# Changing a nanobody against an ArnR1-like winged helix domain

The target is an ArnR1-like winged helix-turn-helix domain from Criblamydiaceae: MGKDTKDTKFMLALYDMANERGDIYMPISRYEVGKKIALQDRGVNAICKLLVQANFIRKEDEELVYLTEHGFSLVKNLRKLS

The starting binder is a nanobody: DVQLVESGGGLVQAGGSLGLSCAASGTLSSFNYMGWYRQAPGKQREMVATSDSDGDTFYADSAKGRFTISRDNAKNTVYLQMNSLKPEDTAVYYCNYIEFRVGEGMKTYWGQGTQVTVSS

The site on the target includes helical residues L50 to A54, the loop residues N55 and F56, and a helical face carrying H70, S73, L74, N77, L78 and L81. Numbering runs sequentially along each chain, with no antibody scheme. Nothing here is measured in a lab: structures and outcomes alike are computed. Each mutant is made from and compared with the reference, the best design so far.

1. T50R changes a CDR2 threonine that packs against target H70 and hydrogen-bonds to it. Does the nanobody bind better with arginine here? Prediction: no, worse. R50 bonds to the backbone of target A54 instead, and binder Y33 loses two hydrogen bonds. The long, charged side chain probably fits poorly where the compact threonine sits.

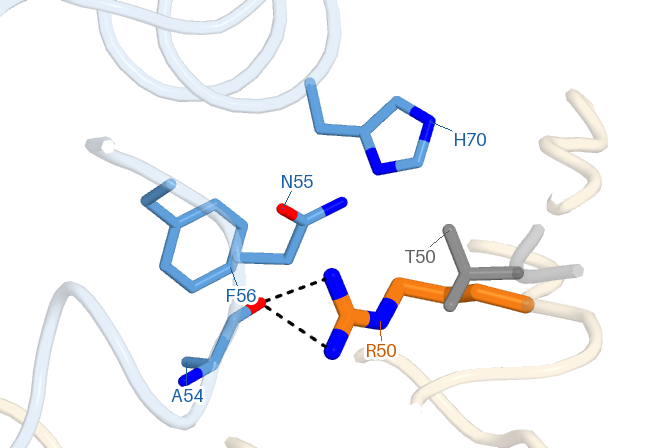
T50R beside target A54, N55, F56 and H70, with the old side chain gray, the new one orange and target residues blue. Here and below, any dashes link polar atoms that lie close in one sampled model; the discussion ignores those that don't recur across predictions.

2. D54W replaces a CDR2 aspartate that forms a salt bridge with target K80. Would you expect it to loosen the binder's hold? Prediction: no, it tightens it. W54 lies against target N77 and L81, and binder D52 gains a hydrogen bond to target S73. Covering this helix with a broad ring seems worth more than the charge pair. This mutant becomes the reference.

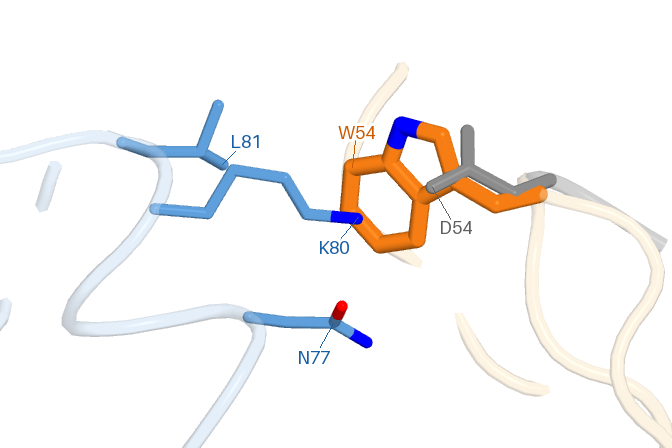
D54W with target N77, K80 and L81.

3. I98T alters a CDR3 isoleucine resting on target A54 and F56. What's the binding verdict? Prediction: indifferent, with no real change. T98 keeps only the F56 contact. Threonine branches at its beta carbon, as isoleucine does, which may let it stand in. The reference keeps I98.

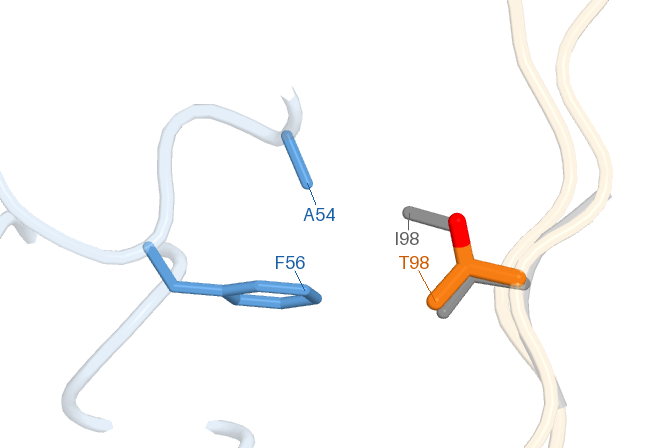
I98T with target A54 and F56.

4. D52L and G105S come together. Binder D52 hydrogen-bonds to target S73, while G105 in CDR3 only grazes target T5 and D7. If the reference acquires both, which way does binding move? Prediction: sharply downward. L52 packs against target H70, S105 remains marginal, and binder Y33 loses its bonds to target S73 and L74. Disturbing this polar network may be the cost, but neither change is tested alone.

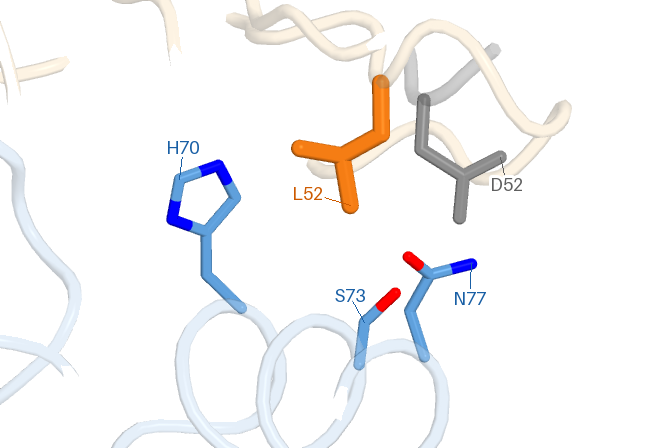
D52L with target H70, S73 and N77.

5. T50K puts lysine in place of the threonine bonded to target H70. Does the nanobody bind better? Prediction: no, far worse. The complex cannot be modelled with confidence, so there are no new contacts to read. Together with T50R, this suggests that the position suits a short, neutral side chain over a long, positive one.

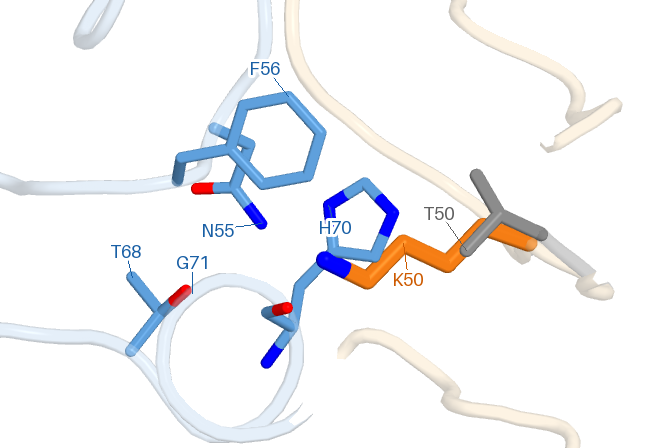
T50K laid onto the reference pose, with target N55, F56, T68, H70 and G71.

6. I98W puts tryptophan where isoleucine meets target A54 and F56. Would you expect a looser hold? Prediction: yes, much looser. W98 keeps both contacts and adds target L50, but binder F100 leaves target F56 and L74 for K3, L78 and L81. The large ring appears to displace its neighbor from a better position.

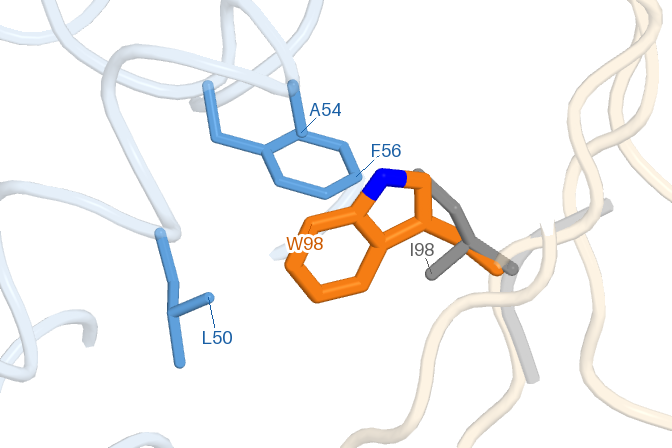
I98W with target L50, A54 and F56.

7. F100I changes the CDR3 phenylalanine that touches target T8, F56 and L74. What's the verdict? Prediction: unfavorable, with weaker binding. I100 reaches target L74 and L78 but misses T8 and F56. Isoleucine is still hydrophobic, so the likely problem is shape: it lacks the flat ring that spans this patch.

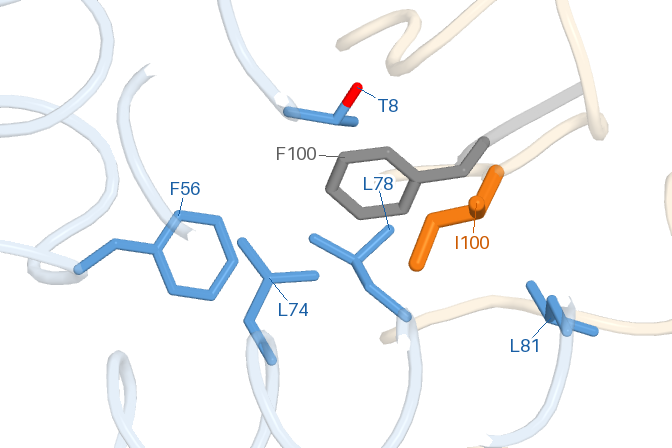
F100I with target T8, F56, L74, L78 and L81.

8. I98Q brings glutamine to the binder position facing target A54 and F56. Which way would binding move? Prediction: steeply downward. No reliable pose emerges. A longer, flexible side chain ending in an amide is plausibly a poor match for those two nonpolar residues.

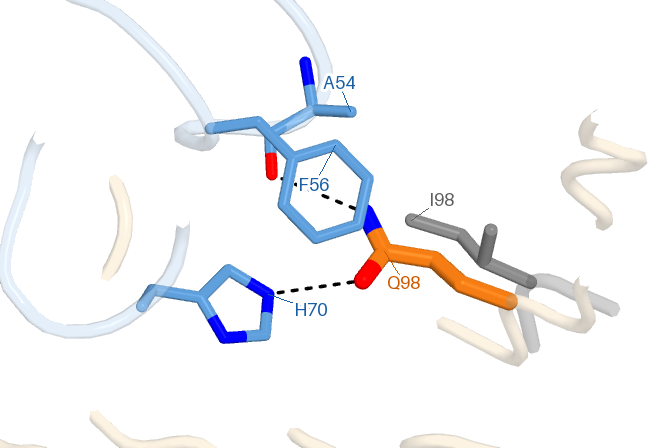
I98Q with target A54, F56 and H70.

9. F100Y adds a hydroxyl to the ring that contacts target T8, F56 and L74. Does the nanobody bind better with it? Prediction: no, much worse. Y100 gives up all three partners and sits on target L78 and L81, while binder W54 loses its own contact with L81. The original spot may have no room or bonding partner for the hydroxyl.

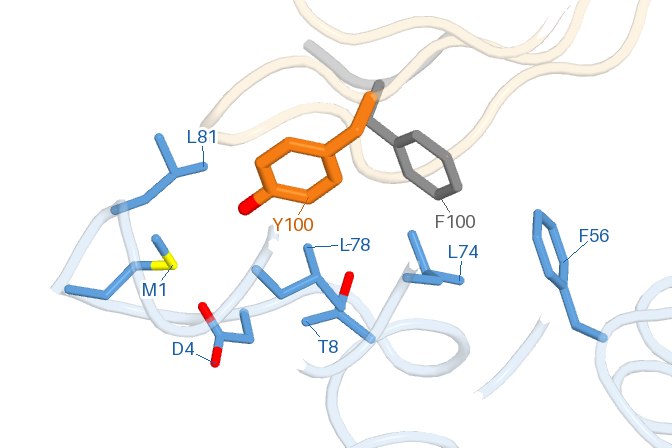
F100Y with target M1, D4, T8, F56, L74, L78 and L81.

10. I98E swaps the isoleucine on target A54 and F56 for glutamate. Would you expect the hold to loosen? Prediction: yes, greatly. The binder finds no convincing placement. Burying a charge against alanine and phenylalanine would be costly, though the result with neutral glutamine suggests that charge is not the whole story.

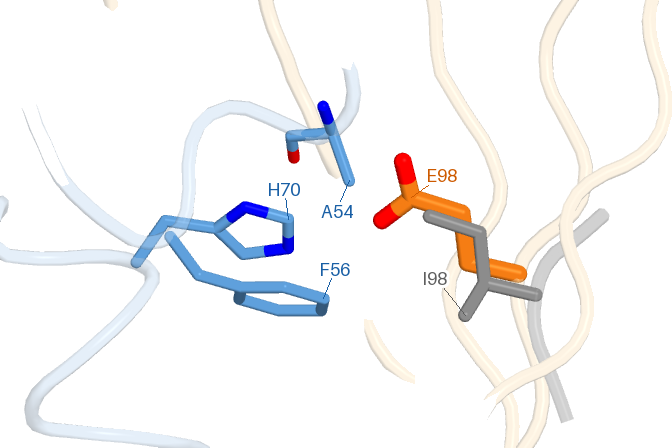
I98E with target A54, F56 and H70.

11. F31N is paired with G105P. Binder F31, in CDR1, covers target L74, N77, L78 and L81, while G105 just brushes target T5 and D7. What's the verdict on the pair? Prediction: unfavorable, with far weaker binding. N31 makes only a glancing contact with target L81, and P105 packs against target T5. Uncovering the leucines is a likely cause, but proline could also strain CDR3.

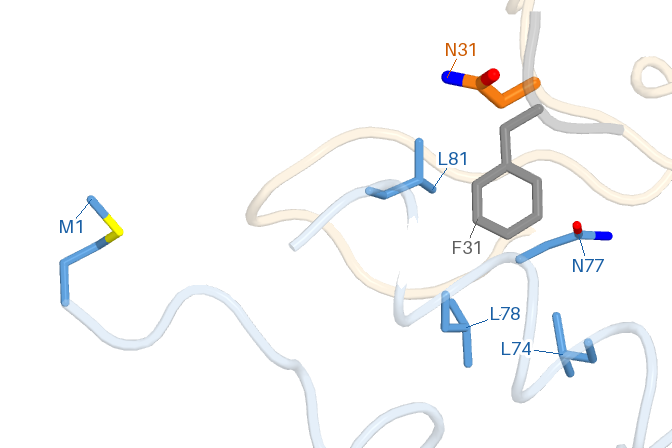
F31N with target M1, L74, N77, L78 and L81.

12. I98L exchanges the isoleucine on target A54 and F56 for its isomer. Where would binding go? Prediction: downward. L98 keeps F56 and loses A54. Threonine loses that same contact without a penalty, so contacts alone don't explain this. Branching next to the backbone, which isoleucine and threonine share and leucine lacks, may be what matters.

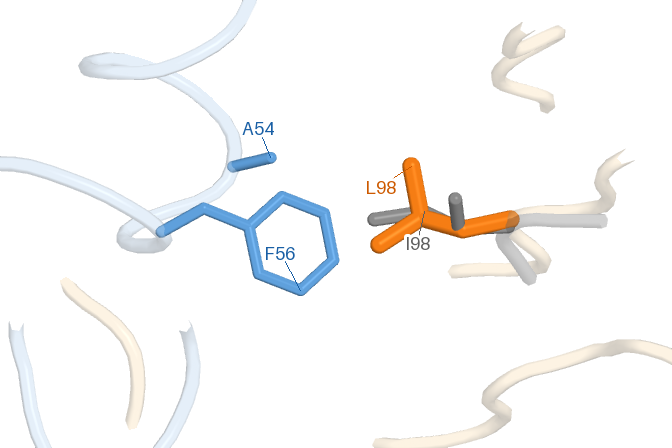
I98L with target A54 and F56.

13. F31S, on its own, replaces the ring lying across target L74, N77, L78 and L81. Does the nanobody bind better? Prediction: no, far worse. S31 has no lasting contact with the target, and binder W54 loses target L81. As with asparagine, a small polar side chain probably leaves this hydrophobic stretch uncovered.

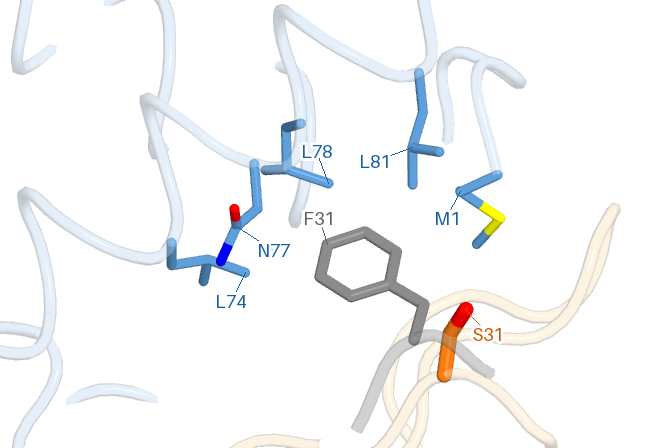
F31S with target M1, L74, N77, L78 and L81.

14. F100E puts glutamate in place of the phenylalanine on target T8, F56 and L74. Would you expect it to loosen the hold? Prediction: yes, by a lot. The modelled complex is too uncertain to interpret. The change removes a ring and brings charge to a largely nonpolar patch, and either could hurt.

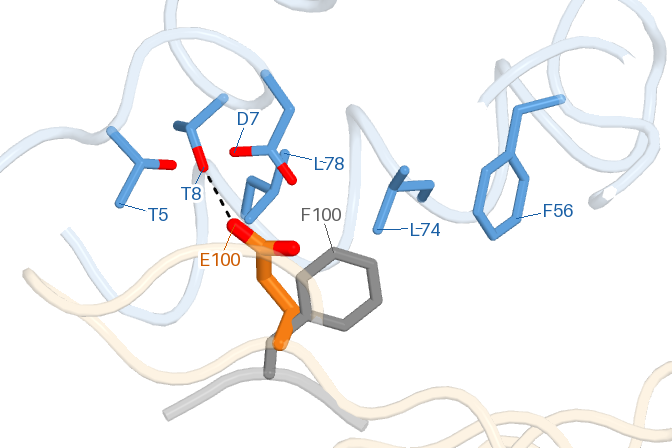
F100E with target T5, D7, T8, F56, L74 and L78.

15. I98P introduces proline where the binder meets target A54 and F56. What's the binding verdict? Prediction: strongly unfavorable. There is no dependable pose to inspect. Proline restricts the backbone and removes its amide hydrogen, so it may distort the base of CDR3.

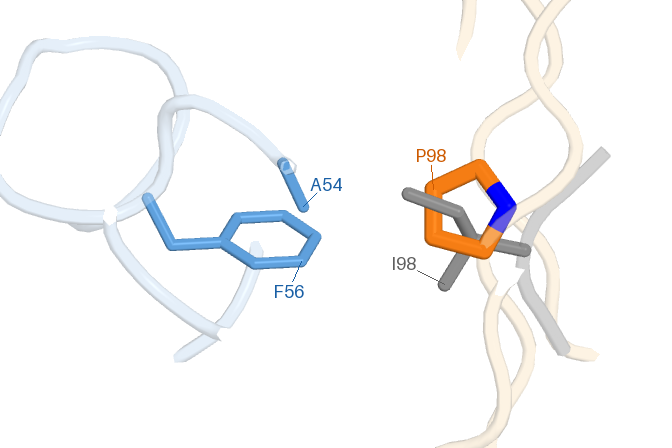
I98P with target A54 and F56.

16. W54Y trades the CDR2 tryptophan on target N77 and L81 for tyrosine. In which direction would binding move? Prediction: downward. Y54 touches N77 alone, and binder D52 loses its bond to target S73. Tryptophan's larger double ring seems to cover this helix better than either tyrosine or aspartate.

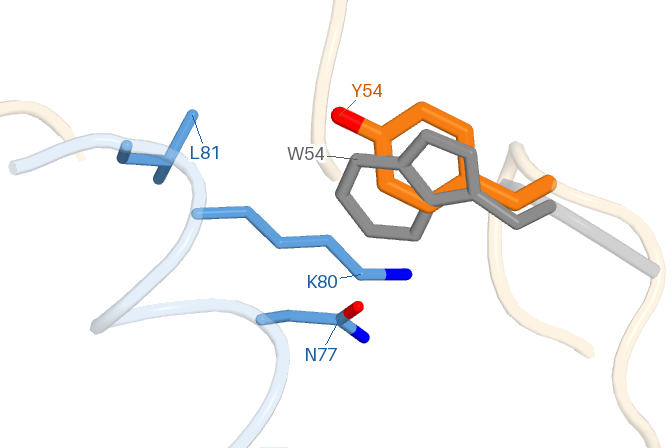
W54Y with target N77, K80 and L81.

17. Y33L comes with D56S. Binder Y33, in CDR1, packs against target F56, H70 and L74, and hydrogen-bonds to S73, N77 and the L74 backbone. Binder D56, in CDR2, makes no consistent contact. Does the nanobody bind better with both changes? Prediction: yes, better. L33 keeps target F56 and H70, and S56 skims target E69, H70 and S73. The pose shifts, moving binder F31 off target L78 and L81 and onto F56 and S73. A smaller residue 33 may allow a better fit, and removing a negative charge near target E69 may help, but the two effects cannot be separated. This mutant becomes the reference.

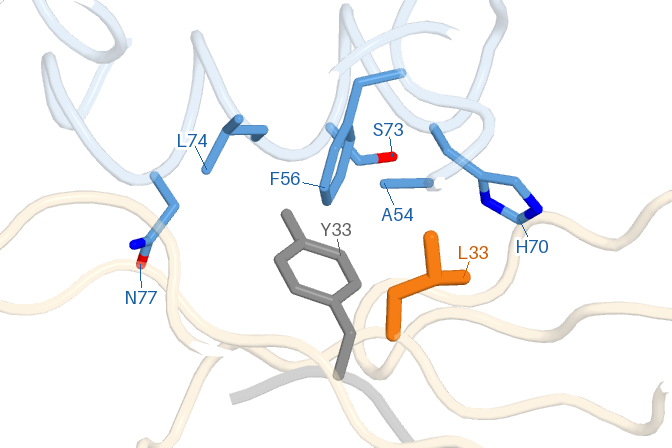
Y33L with target A54, F56, H70, S73, L74 and N77.

18. I98T is now made in this reference, where isoleucine still rests on target A54 and F56. Would you expect it to loosen the hold? Prediction: no, it tightens it. T98 keeps both contacts this time, while binder F100 gains target L51 and binder W110 gains target Q53. The shifted pose may favor a smaller beta-branched residue, which would explain why a previously neutral change now helps. It is carried forward.

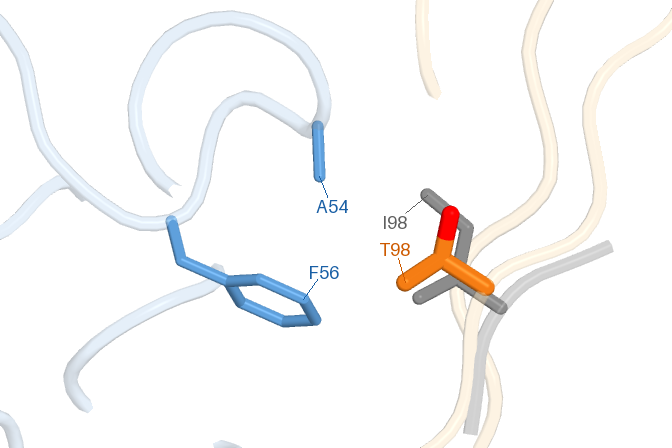
I98T with target A54 and F56.

The best design carries Y33L, D54W, D56S and I98T, and is predicted, with a confidently modelled interface, to bind far better than the start: DVQLVESGGGLVQAGGSLGLSCAASGTLSSFNLMGWYRQAPGKQREMVATSDSWGSTFYADSAKGRFTISRDNAKNTVYLQMNSLKPEDTAVYYCNYTEFRVGEGMKTYWGQGTQVTVSS

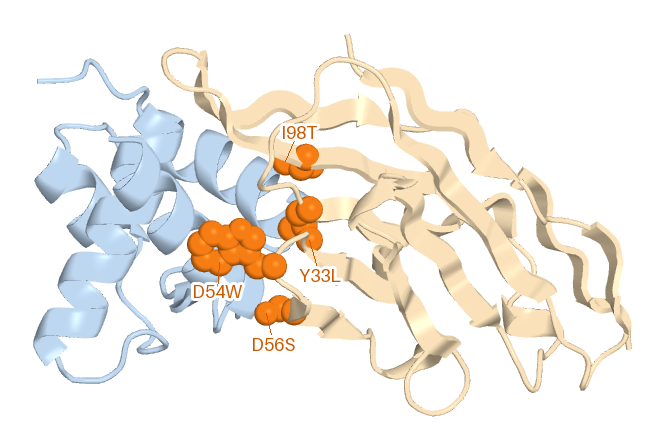
The final complex, with the target pale blue, the binder pale orange and side chains that differ from the start as orange spheres.

So what does this target want? The predictions favor surrounding target F56 with binder F31, L33, T98, F100 and M106. Phenylalanine is preferred at 31 and 100, where both rings also cover target L74, although the alternatives were tested before the pose shifted. Position 98 does best with a compact, beta-branched side chain. Leucine at 33 is supported only together with serine at 56.

In CDR2, the predictions favor short polar residues, T50 and D52, which hydrogen-bond to target H70 in the final model. They also favor tryptophan at 54, now lying along target S73, K76 and N77. Binder Y37, M47, F58 and W110 complete the modelled interface around target Q53, N55 and R58, but are never varied.

The predictions argue against long positive residues at 50, small polar ones at 31, and tyrosine in place of W54. They also disfavor isoleucine, tyrosine or glutamate at 100, and leucine, tryptophan, glutamine, glutamate or proline at 98.